The target is a bacterial YybH family protein.

Target sequence: MTQARTASADIREVLDRFVDAFNVNDLDRVMTFFSETAVYRPGDGSEHCGPAAIRRAFEPQFSGAYGAMRFDEHDRLIDDGARKAAIRWVCRHDLAGAKPASVGQWLQRLVAGLVVGERFGWEGLDVFHFDDAGRIVGKFTYANYSRPRLRKELGVALPNAEAPTTGRRA

Starting minibinder sequence: GATLPELLEILGDPNSPEVRALAAFAKRFLAMDDAQLERLMAESSKFLNTPEDLAELIRMRDRYRGDPDGLLAFLLDGYVAMFVV

All structures and effects described here are computed predictions, and none has been confirmed by experiment.

## Variant S16D

Binder residue S16 lies in a loop and only grazes R147 of the target. The S16D variant is predicted to bind about as well as the starting design, which remains the template, the best design so far. The aspartate forms a salt bridge with target R149, while binder Y79 and F83 trade their contacts with target L150 for others, so gains and losses may cancel.

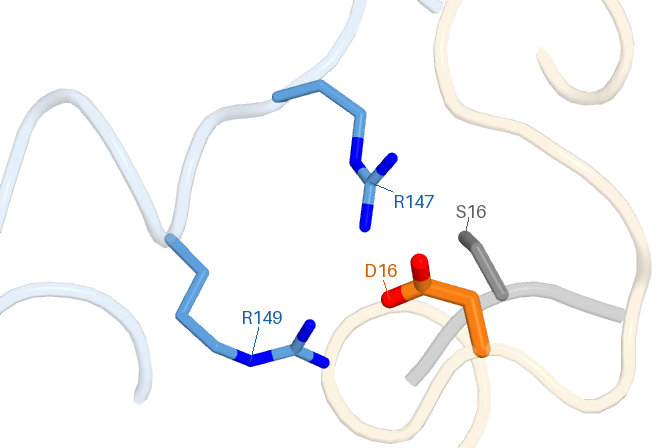
S16D beside target R147 and R149, with the old side chain in gray, the new one in orange and target residues in blue. Here and below, any dashes link polar atoms that lie close in one sampled model; some don't hold up in repeat predictions, and the text doesn't count them.

## Variant A81G

In helix 5 of the binder, A81 rests against target Y66 and hydrogen-bonds to it through the backbone. A81G is predicted to improve binding and is carried into the template. The glycine hardly meets Y66, but binder Y79 now reaches target V116, and binder M82 reaches target R109. Removing the methyl group may let this helix settle more favorably against the target.

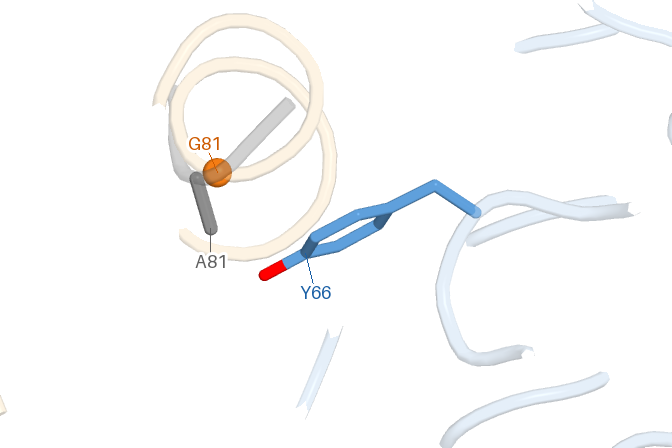
A81G next to target Y66.

## Variant F83I

Further along helix 5, F83 packs against target W122, Y145 and P148, and its backbone bonds to Y145. Predicted binding is essentially unchanged by F83I, and the template is kept. The binder shifts, with the I83 backbone bonding to target R149 and the last two residues losing contacts with target Y40, P42 and F71. The similar outcome may reflect an alternative pose more than an equivalent side chain.

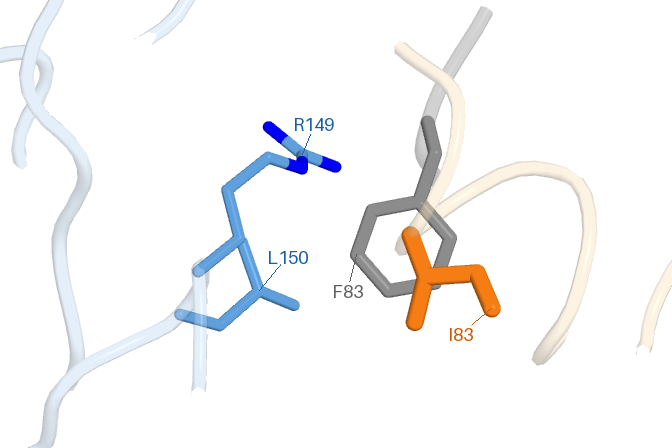
F83I near target R149 and L150, with the old binder superimposed on the new pose.

## Variant V84L

V84, in the binder's C-terminal tail, contacts target P42. With V84L, the design is predicted to bind no better or worse, so valine stays. Leucine keeps P42 and extends to target D44 and Y145, which suggests that covering more surface here adds little.

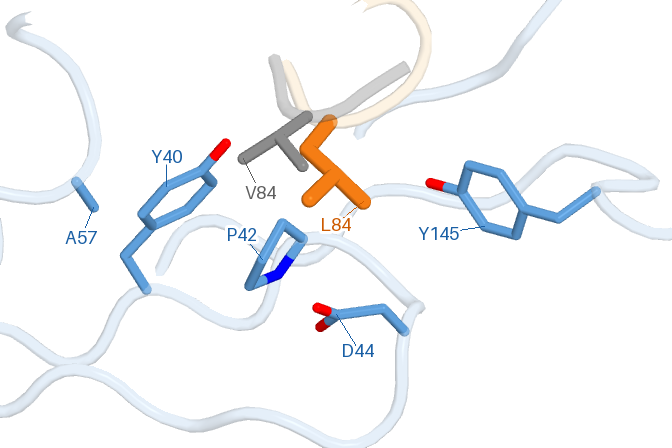
V84L among target Y40, P42, D44, A57 and Y145.

## Variant L22Y

L22 in binder helix 2 lies against V111 and V115, on the hydrophobic face of a target helix. The L22Y variant is predicted to bind better and becomes the template, which now carries A81G/L22Y. Tyrosine contacts the same valines. Elsewhere, binder A21 and F25 gain contacts with target V115 and L110, respectively, and binder F83 forms a backbone-to-backbone hydrogen bond with target G43, although some contacts lapse, including those gained with A81G. The broad aromatic ring may seat helix 2 more effectively.

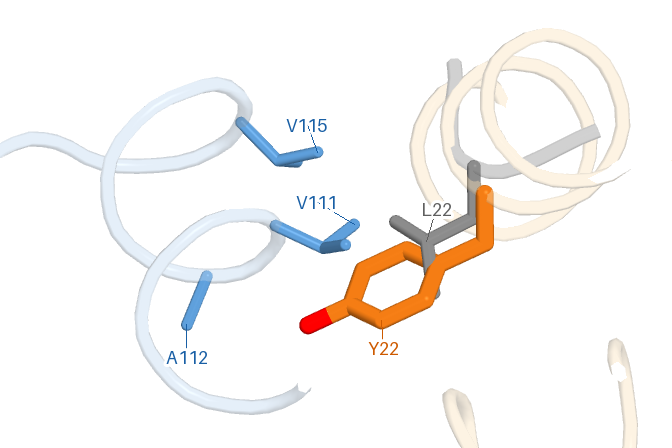
L22Y facing target V111, A112 and V115.

## Variant I10N

In binder helix 1, I10 touches target D44. Substituting asparagine has no appreciable effect on predicted binding and is not carried forward. N10 still lies against D44 and adds a hydrogen bond to its backbone. The salt bridge between binder E18 and target R147 disappears, however, possibly offsetting the gain.

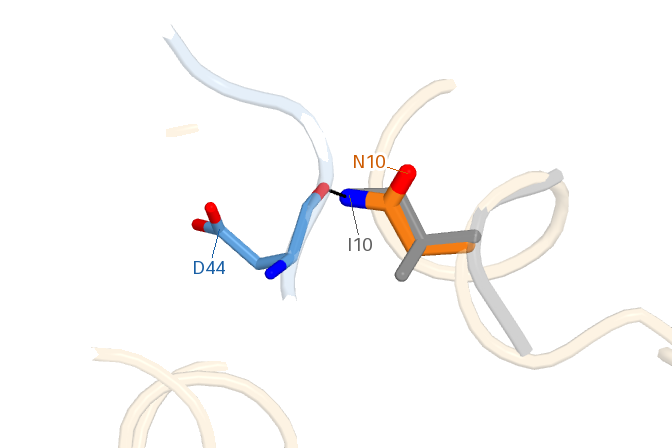
I10N beside target D44.

## Variant F25Y

F25 in binder helix 2 spans target L107, L110, V111 and L114. F25Y is predicted to bind comparably, leaving the template as it is. Tyrosine retains only V111 and L114, so an aromatic ring on that part of the patch may be sufficient.

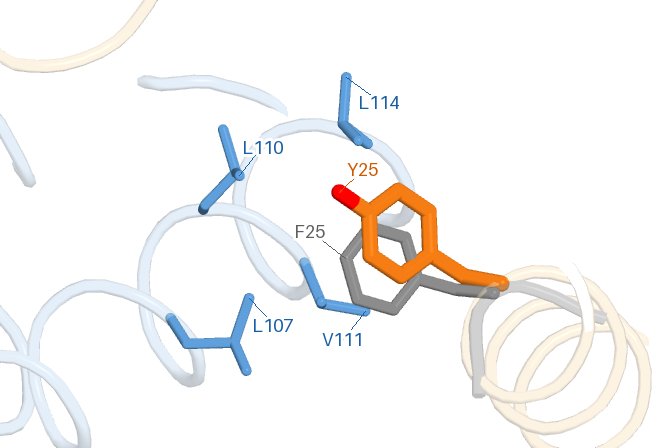
F25Y against target L107, L110, V111 and L114.

## Variant Y22M

The template's Y22 covers target V111 and V115. Replacing it with methionine is predicted to impair binding, and tyrosine is retained. M22 reaches both valines, but binder I10 and A21 lose their target contacts and binder F83 loses its bond to target G43. Since leucine and methionine both rank below tyrosine, the rigid ring probably matters for how it positions the rest of the binder.

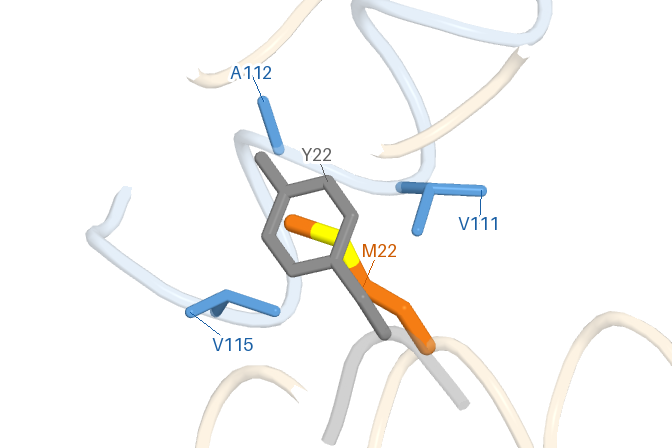
Y22M facing target V111, A112 and V115.

## Variant F83R

In the current template, F83 packs against target G43, W122, R149 and L150, with a backbone bond to G43. The F83R variant is predicted to bind worse and is set aside. Arginine stays with G43 but exchanges the other partners for target D44 and Y145, and binder E18 loses its salt bridge. Given that isoleucine is tolerated on an earlier template, the likely problem is a positive charge in a partly hydrophobic site bordered by target arginines.

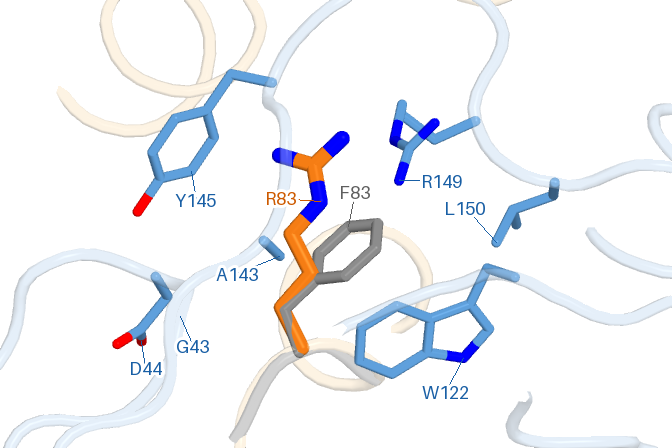
F83R among target G43, D44, W122, Y145, R149 and L150.

## Variant D13S

The binder loop residue D13 makes only glancing contact with target R147 in this template. D13S leaves predicted binding much the same and is not adopted. Serine has no stable partner on the target, and the aspartate presumably contributes little that can be lost.

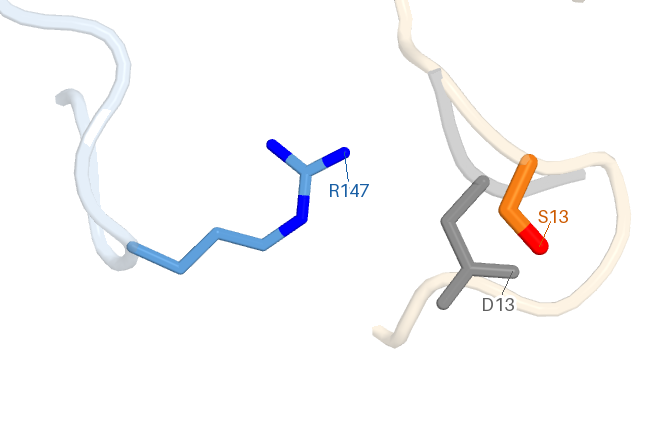
D13S near target R147.

## Variant E18M

E18 in binder helix 2 leans on target V115 and forms a salt bridge with target R147. The E18M variant is predicted to bind about as well as the template, which is kept. Methionine only brushes V115 and cannot form the bridge, while binder I10 parts from target D44. The ion pair thus appears dispensable, perhaps because it barely repays the cost of removing water from the charges.

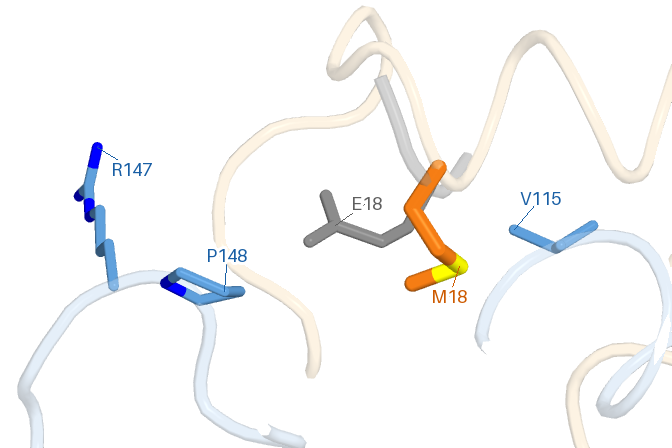
E18M with target V115, R147 and P148.

## Variant G81L

At binder position 81, the glycine backbone now hydrogen-bonds to target Y66. G81L is predicted to impair binding, so glycine remains. Leucine packs against Y66, but the hydrogen bond is lost. With alanine also ranking below glycine, a side chain here seems to hinder the fit of helix 5.

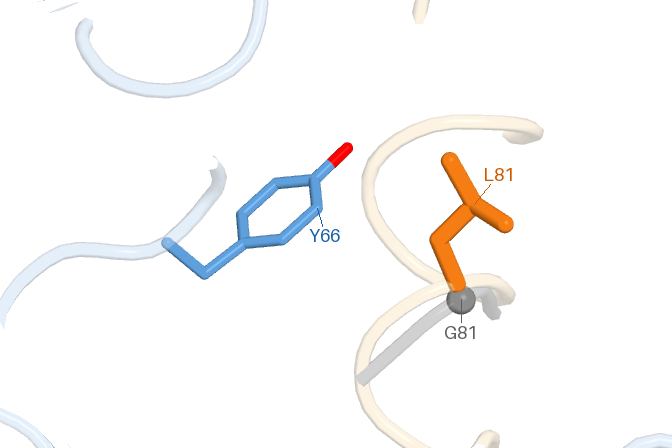
G81L next to target Y66.

## Variant S16R

Binder S16 still sits at the edge of contact with target R147. No real change in binding is predicted for S16R, and serine stays. The arginine only skims target Y145 and R147, and binder E18 loses its salt bridge. Tolerance of either charge suggests that this loop position is peripheral.

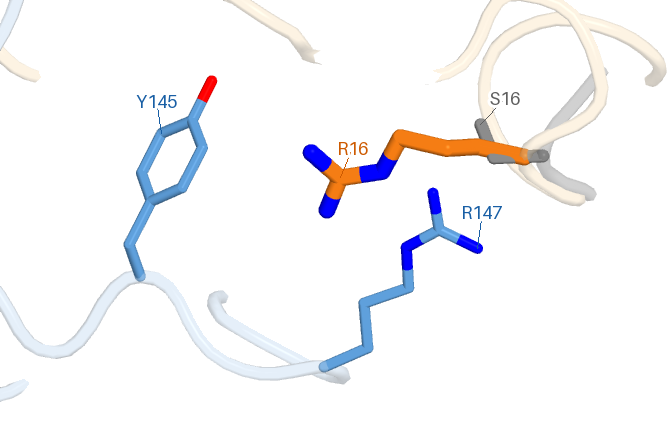
S16R near target Y145 and R147.

## Variant F47L

F47, in the loop after binder helix 3, lies along a target loop at A96, A98, K99 and P100. F47L is predicted to neither improve nor impair binding, and the template stands. Leucine makes no lasting target contact, binder L48 leaves target V103, and the salt bridge from binder E18 breaks. The contacts do not explain why these losses cost so little.

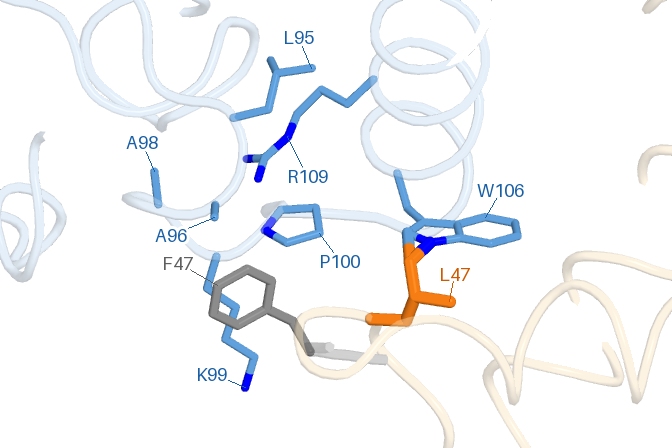
F47L beside target A96, A98, K99 and P100.

## Variant Y79M

In binder helix 5, Y79 contacts target L150. The Y79M variant is predicted to bind similarly and is not taken forward. Methionine preserves that contact, and the backbone of binder I10 gains a hydrogen bond to target R149. Nonpolar contact with L150 apparently does not require a ring.

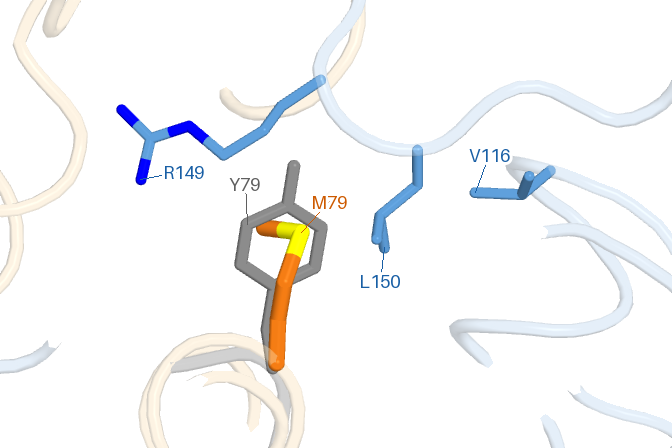
Y79M with target V116, R149 and L150.

## Variant F74T

F74, also in helix 5, packs against target G104 and Q108 and bonds to Q108 through its backbone. Predicted binding holds steady with F74T, and the template is unchanged. Threonine gives up the packing but keeps the hydrogen bond, which suggests that the ring contributes little.

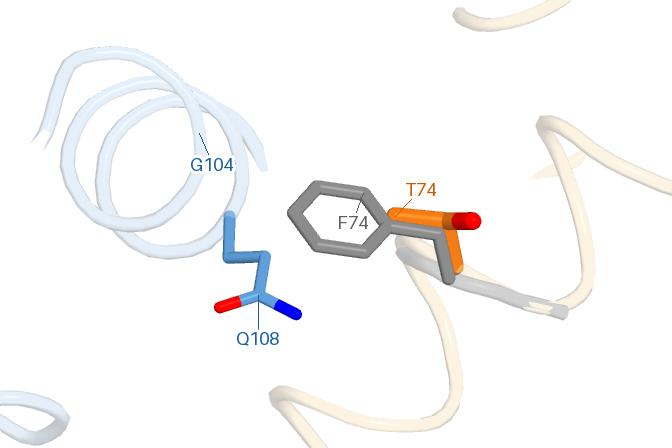
F74T beside target G104 and Q108.

## Variant I10Y

The template's I10 rests on target D44. With I10Y, the design is predicted to bind about equally well, so isoleucine is retained. Tyrosine packs against target G43 and D44 and hydrogen-bonds to the G43 backbone and to target R149, while binder E18 loses its salt bridge. As with asparagine, the new polar contacts may replace existing interactions without adding to them.

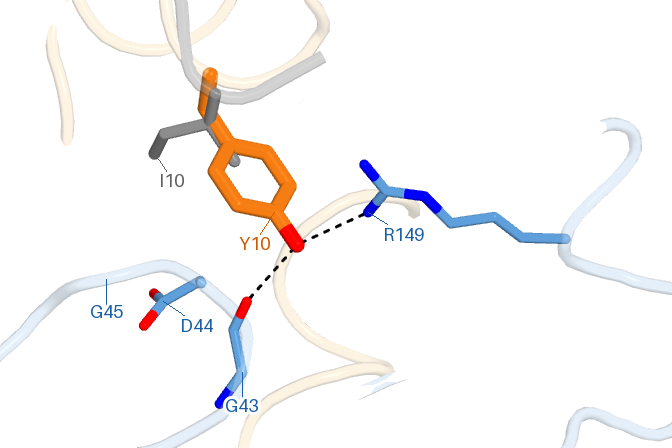
I10Y among target G43, D44, G45 and R149.

## The final design

The best design in the series carries L22Y/A81G and is predicted to bind far better than the starting minibinder.

Final sequence: GATLPELLEILGDPNSPEVRAYAAFAKRFLAMDDAQLERLMAESSKFLNTPEDLAELIRMRDRYRGDPDGLLAFLLDGYVGMFVV

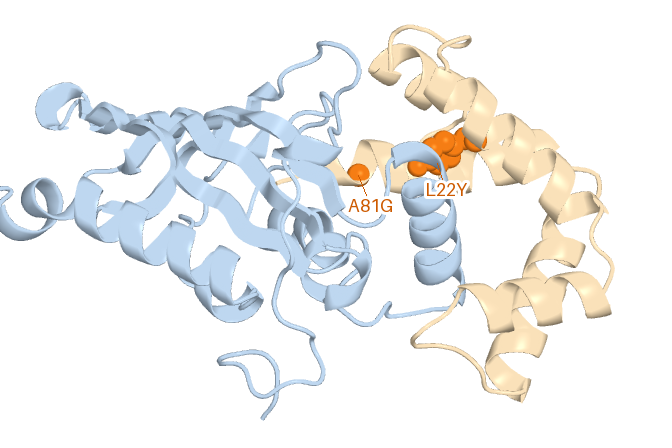
The final complex, with the target in pale blue, the binder in pale orange and the L22Y/A81G positions as orange spheres.

## What the target wants from a binder

The predictions favor a broad hydrophobic surface around the target helix from V103 to V115. Binder Y22, F25, F29 and L75 together cover target L107, L110, V111, L114 and V115, while binder L40, M41, L48, L57 and M60 surround target V103 and W106. At a second site, binder residues 81 to 85 combine backbone hydrogen bonds to target Y40, G43, Y66 and K139 with nonpolar packing against aromatic residues such as target W89, F120 and W122. Many of these binder positions are not varied here, so their roles rest on modelled contacts alone.

The clearest predicted preferences in the binder are for tyrosine at position 22, glycine at 81 and a hydrophobic side chain at 83. They argue against leucine or methionine at 22, added bulk at 81 and arginine at 83. The substitutions tried at binder positions 25, 47, 74, 79 and 84 are tolerated without benefit, as are changes to the polar contacts at 10, 13, 16 and 18. Predicted binding therefore seems to depend more on how well helices 2 and 5 fit the target than on extra salt bridges or hydrogen bonds at the rim.